Designing a minibinder against an HK97 gp10 family phage protein

The target is an HK97 gp10 family phage protein from Varibaculum, possibly a single domain of it. Its site comprises an exposed β-strand, largely nonpolar helical surfaces beside it, and a positively charged loop.

Target sequence: MSKAVNVEVEINEDFFNRIGHDQAISQLTHSIAEAAAIEARATAPYDTGDYQRSIHTRKVKSKRRTMWQVVADDWKAAILEAKTGNLRKAVNRAKKY

Starting minibinder, 91 residues: EPLLRVYETVWPDPDGRVRARRVIIPRRRRSPRARRELARRPPPIEFLGPGTVRIGDYVVIVPDAPNLTEDDLEFLEDMLEALDEEEDEDD

The binder's first strand pairs with the backbone of target Trp68, Val70 and Ala72. Its second strand lies against the target's helices, and its second helix runs past target Arg58, Arg64 and Arg65. None of these binders has been made or assayed; all structures and outcomes are computed. Every mutation is in the binder and is judged against the reference, the best design so far, which is initially the starting sequence.

1. Thr9, in the first strand, touches target Met67 and hydrogen-bonds to target Gln69. What does p.Thr9Gln do? Prediction: It is expected to impair binding. The variant has no reliable pose to inspect, but threonine's branched side chain favors strands, and flexible glutamine may support this one less well.

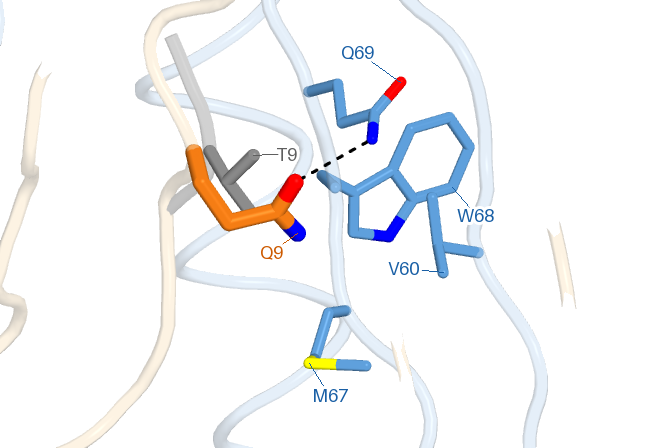
The p.Thr9Gln site, with the old side chain gray, the new one orange, and target Val60, Met67, Trp68 and Gln69 blue. Each close-up shows one of several predicted models, with close polar atoms joined by dashes; the discussion ignores those that don't recur across predictions.

2. Glu86, in the second helix, forms a salt bridge with target Arg58. Does shortening it through p.Glu86Asp matter? Prediction: The computed effect is neutral. Aspartate keeps the bridge and rests against the arginine, so either acid seems able to reach.

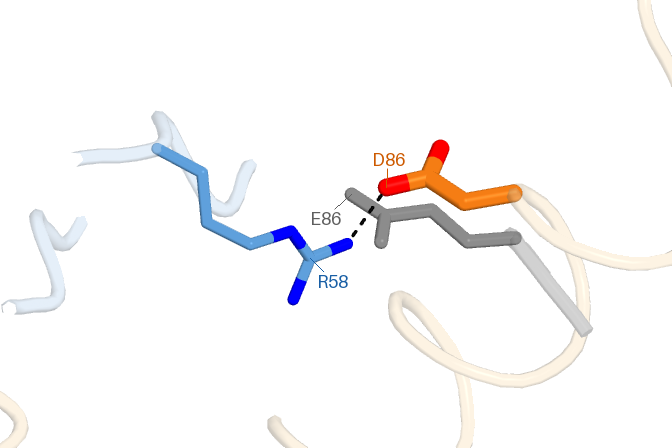
Mutation p.Glu86Asp beside target Arg58.

3. Glu8, in the first strand, pairs with the backbone of target Val70, touches target Arg88 and Val91, and lies near the like charge of target Glu81. How does p.Glu8Asp fare? Prediction: Modelled affinity decreases. The binder's placement becomes uncertain. Aspartate retains the charge while offering less nonpolar surface and a weaker preference for strands, which may explain the loss.

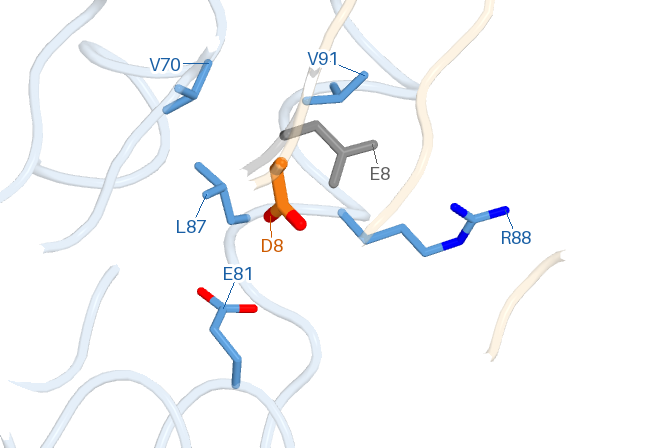
Mutation p.Glu8Asp among target Val70, Glu81, Arg88 and Val91.

4. Asp78, in the second helix, hydrogen-bonds to target Ser62 and forms a salt bridge with target Arg65. What follows from p.Asp78Thr? Prediction: The mutation is predicted to be strongly deleterious. No dependable complex emerges. Removing a negative charge from beside the target's basic loop is a plausible cause.

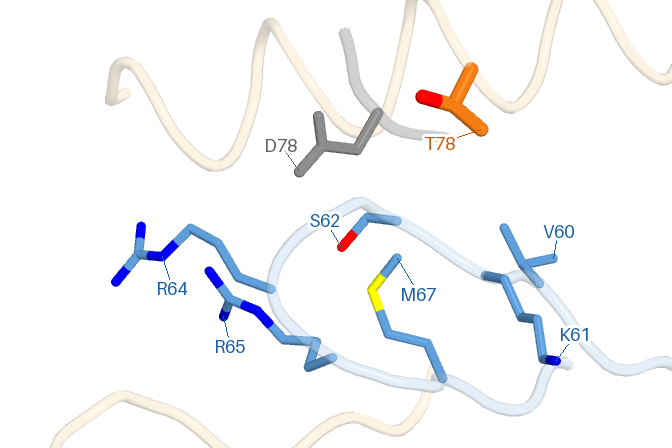
Mutation p.Asp78Thr with target Ser62, Arg64 and Arg65.

5. Arg5, in the first strand, makes a salt bridge with target Asp73. What is the effect of p.Arg5Lys? Prediction: Computed affinity stays about the same. Lysine makes no persistent contact with the target, suggesting that the original bridge contributes little.

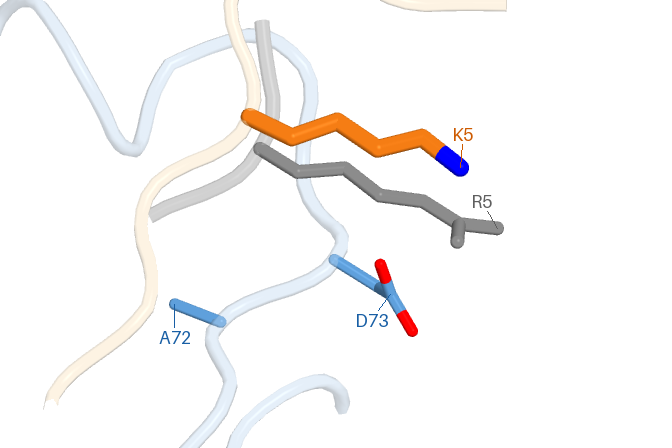
Mutation p.Arg5Lys near target Ala72 and Asp73.

6. Glu8 lies against target Arg88 and Val91, close to target Glu81. What happens with p.Glu8Leu? Prediction: It is expected to improve binding greatly, and the variant becomes the reference. Leucine preserves the backbone bond to target Val70 and packs against both that valine and target Val91. Binder Val10 gains contact with target Ala33, and binder Ala20 with target Val91, while binder Val6 leaves target Glu81. Better hydrophobic packing and relief of charge repulsion probably both help.

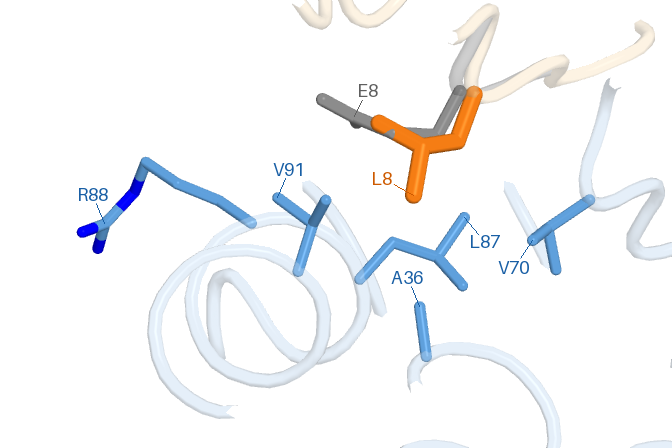
Mutation p.Glu8Leu among target Ala36, Val70, Leu87 and Val91.

7. Thr9 faces target Gln69, between two binder residues that pair with the target's backbone. How does p.Thr9Pro affect binding? Prediction: Modelled affinity decreases sharply. The variant cannot be placed with confidence. Proline lacks an amide hydrogen and restricts the backbone, so it likely distorts the pairing strand.

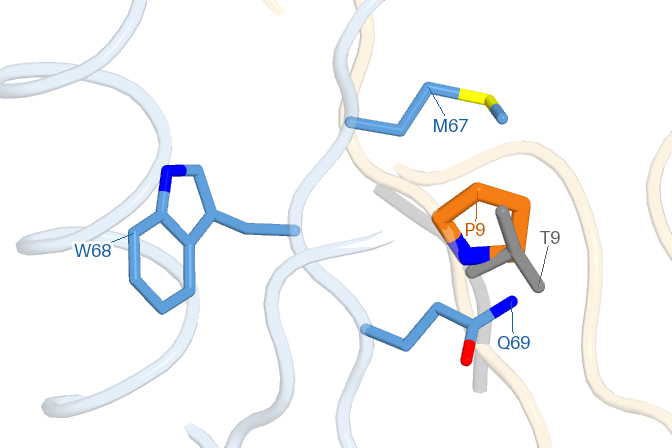
Mutation p.Thr9Pro opposite target Met67, Trp68 and Gln69.

8. In the current reference, Asp78 forms salt bridges with target Arg64 and Arg65 and a hydrogen bond with target Ser62. What comes of p.Asp78Ser? Prediction: It is predicted to impair binding severely. Serine keeps the hydrogen bond but loses both bridges. Binder Phe75 and Glu77 also lose contacts, although binder Asp64 gains a bridge to target Arg88. Hydrogen bonding apparently cannot substitute for charge here.

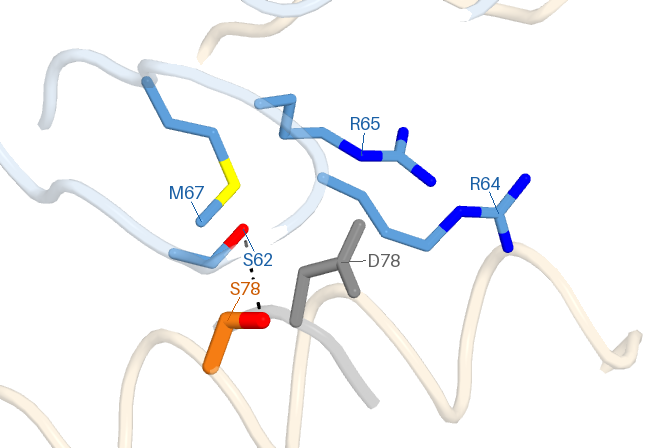
Mutation p.Asp78Ser with target Ser62, Arg64, Arg65 and Met67.

9. Arg22, in the second strand, forms a salt bridge with target Glu81 but also lies against positively charged target Arg88. What does p.Arg22Phe bring? Prediction: The computed effect is strongly deleterious. No trustworthy pose results. The lost bridge may outweigh any relief of repulsion, and an aromatic ring may be poorly suited to this charged patch.

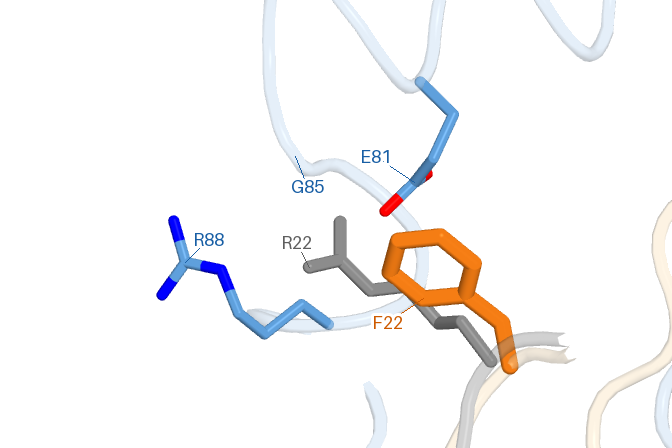
Mutation p.Arg22Phe, overlaid on the reference pose, with target Glu81, Gly85 and Arg88.

10. Met79, in the second helix, rests against target Gln69. Does p.Met79His change anything? Prediction: It is expected to be neutral. Histidine hydrogen-bonds to that glutamine while binder Thr9 loses its own bond to it, so one interaction may simply replace another.

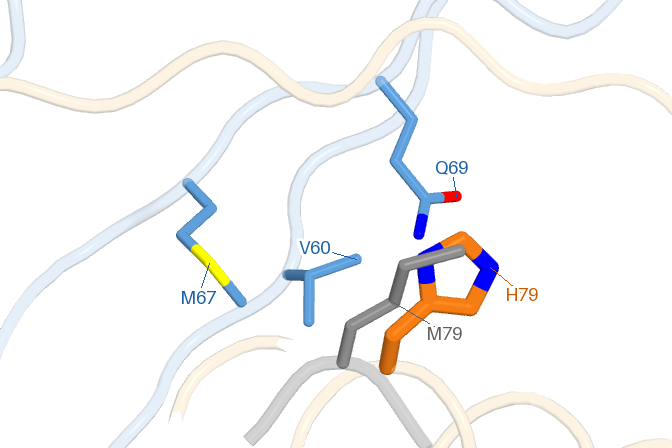
Mutation p.Met79His near target Val60, Met67 and Gln69.

11. Leu8 sits against target Val70 and Val91. How does the larger side chain of p.Leu8Tyr compare? Prediction: There is a large decrease in predicted affinity. Tyrosine retains the backbone bond and touches target Leu87, Arg88 and Val91, but no longer packs against target Val70. Binder Val10, Val18 and Ala20 each lose a contact, suggesting that the ring is too bulky for the surfaces to settle together.

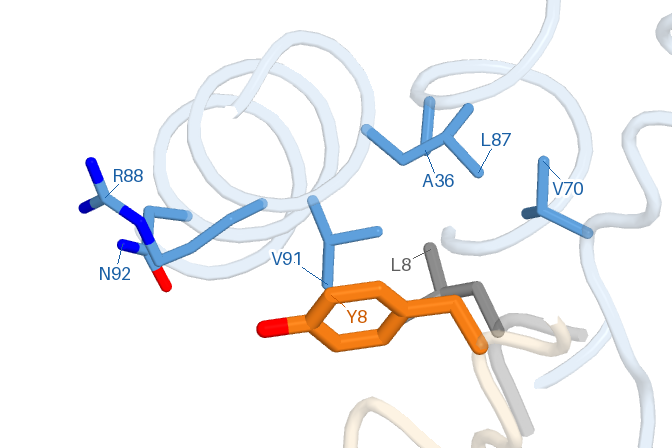
Mutation p.Leu8Tyr among target Val70, Leu87, Arg88 and Val91.

12. Ala20, in the second strand, touches target Val91. What results from p.Ala20Phe? Prediction: Modelled affinity is essentially unchanged. The ring also reaches target Asn92 and Lys95, but binder Val10 parts from target Ala33, and binder Asp78 loses its hydrogen bond to target Ser62. The gains and losses may cancel.

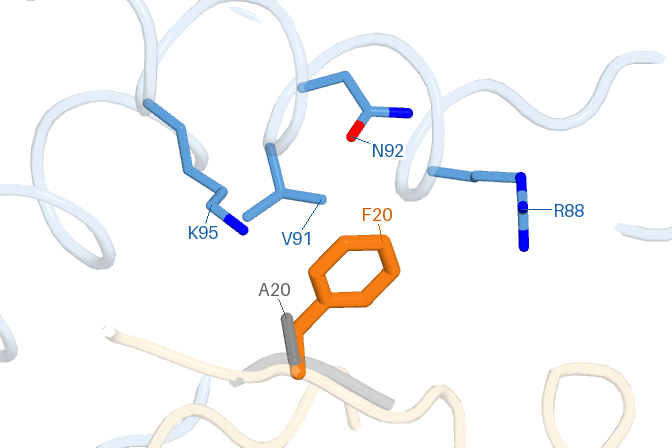
Mutation p.Ala20Phe beside target Val91, Asn92 and Lys95.

13. Glu86 still pairs with target Arg58. How does p.Glu86Asp behave now that the binder carries Leu8? Prediction: Again it is predicted to be neutral. The salt bridge survives, reinforcing the inference that the acid's length matters little here.

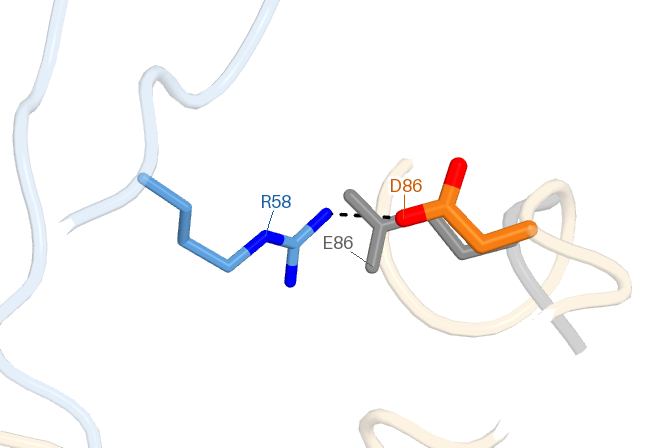
Mutation p.Glu86Asp and target Arg58.

14. Phe75, in the second helix, leans on target Met67. What does p.Phe75Met do to binding? Prediction: It is predicted to be beneficial, and it joins Leu8 in the new reference. Methionine keeps the same partner. Binder Pro12 gains contact with target Thr66, and binder Ala82 with target Lys61, while binder Glu74 loses its bridge to target Arg64 and binder Asp78 leaves target Ser62. A flexible side chain may let the helix seat better, though these mixed changes do not establish the cause.

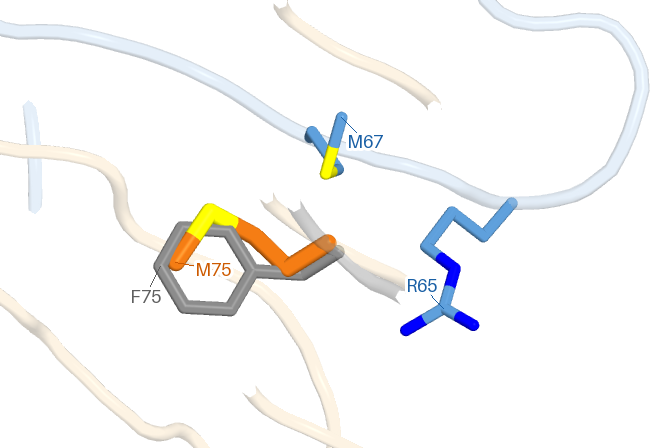
Mutation p.Phe75Met next to target Arg65 and Met67.

15. Asp78 now engages only target Arg64 and Arg65, through salt bridges. What is the effect of p.Asp78Ser in this setting? Prediction: Computed affinity decreases steeply. Serine trades the bridges for a hydrogen bond to the backbone of target Lys61. Binder Leu8 and Val10 lose some packing, while binder Arg5 and Val6 gain contacts. Every replacement tried at this position removes the charge, the likeliest common cause.

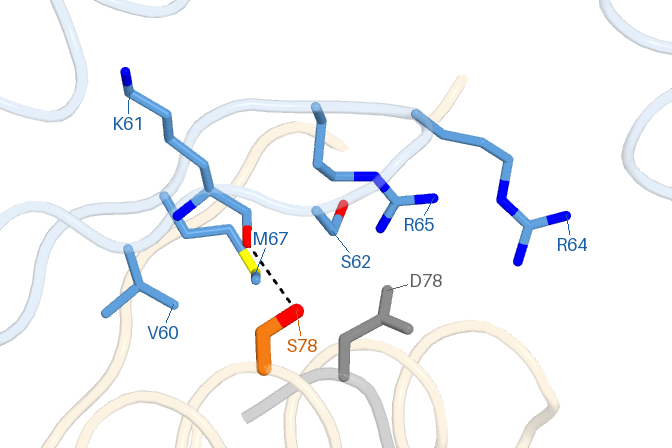
Mutation p.Asp78Ser with target Lys61, Ser62, Arg64 and Arg65.

16. Met79 now only grazes target Val60, Met67 and Gln69. How does p.Met79Thr fare? Prediction: The modelled effect on binding is neutral. Threonine brushes the latter two residues; binder Asp78 regains target Ser62, and binder Ala82 loses target Lys61. Position 79 appears peripheral, consistent with its tolerance of histidine.

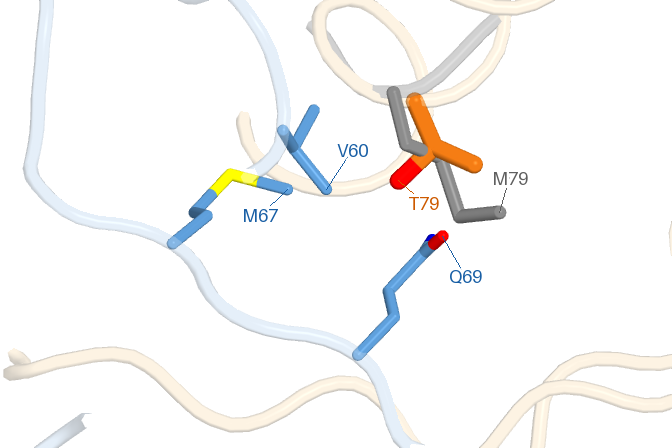
Mutation p.Met79Thr near target Val60, Met67 and Gln69.

17. Val10, in the first strand, pairs with the backbone of target Trp68 and nestles against target Thr29, Ile32 and Ala33. What follows from p.Val10Ile? Prediction: Expected affinity holds roughly steady. Isoleucine keeps these contacts and adds target Val91, but valine probably fills the space well enough already.

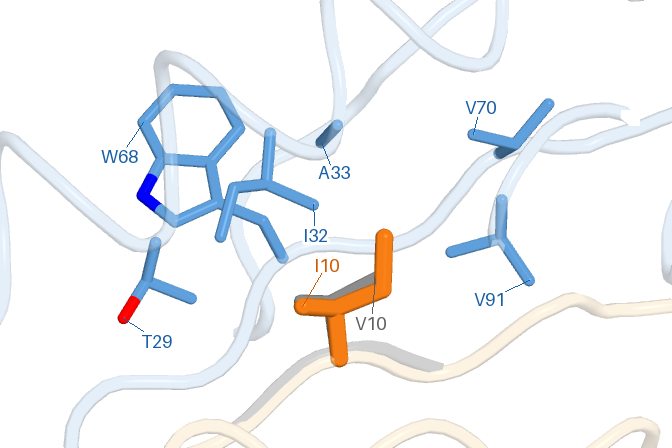
Mutation p.Val10Ile among target Thr29, Ile32, Ala33 and Val91.

18. Trp11, in the first strand, lies against Met67 in the target's basic loop. What happens with p.Trp11Glu? Prediction: It is predicted to impair binding greatly. The bound arrangement is too uncertain to read contacts from. Despite the positive charges nearby, this position probably needs a nonpolar surface to cover the methionine.

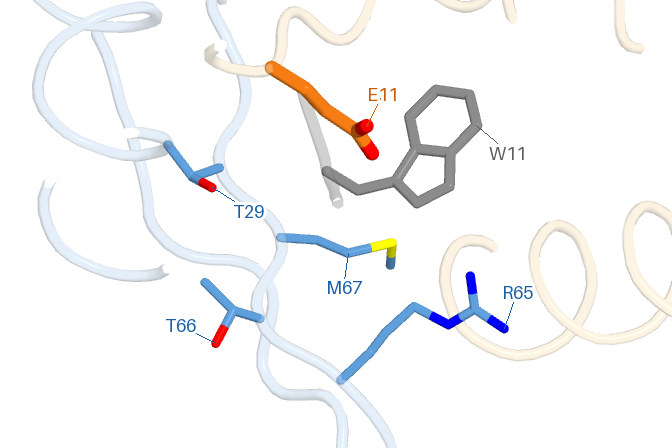
Mutation p.Trp11Glu beside target Arg65, Thr66 and Met67.

19. Tyr7, in the first strand, lies across target Gln69 and Val71. Does removing its hydroxyl through p.Tyr7Phe matter? Prediction: Computed affinity is about the same. Phenylalanine keeps both contacts, and binder Asp78 regains a hydrogen bond to target Ser62. The ring seems sufficient without the hydroxyl.

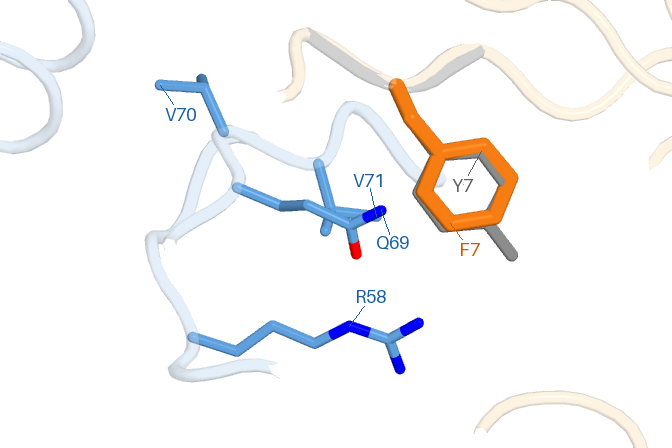
Mutation p.Tyr7Phe with target Arg58, Gln69 and Val71.

The best design overall carries p.Glu8Leu/p.Phe75Met. Its interface is modelled with confidence, and it is predicted to bind far better than the starting design.

Final sequence: EPLLRVYLTVWPDPDGRVRARRVIIPRRRRSPRARRELARRPPPIEFLGPGTVRIGDYVVIVPDAPNLTEDDLEMLEDMLEALDEEEDEDD

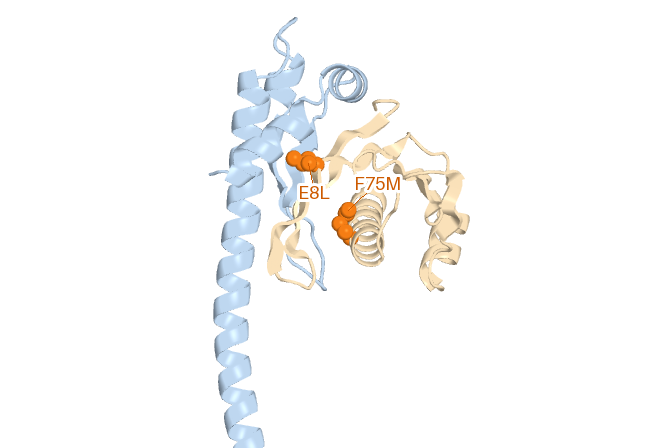
The final complex, with the target pale blue, the binder pale orange, and the side chains changed by p.Glu8Leu/p.Phe75Met as orange spheres.

The predictions favor a binder built around a regular strand, with positions 6, 8 and 10 paired to the backbone of target Ala72, Val70 and Trp68. Facing the target's helices, position 8 does best with leucine, a medium-sized aliphatic residue, and position 10 accepts valine or isoleucine. On the strand's other face, the favored residues are tyrosine or phenylalanine at 7, threonine at 9 and tryptophan at 11. Target Met67 is also covered by binder position 75, where methionine is preferred to phenylalanine.

Around this core, the predictions favor specific charge pairs: binder Asp78 with target Arg64 and Arg65, and binder Arg22 with target Glu81. Either acid serves at binder position 86, and positions 5, 20 and 79 tolerate the replacements tried without a clear gain. The changes to avoid are an acid or a bulky ring at 8, proline or glutamine at 9, an acid at 11, and loss of charge at 22 or 78.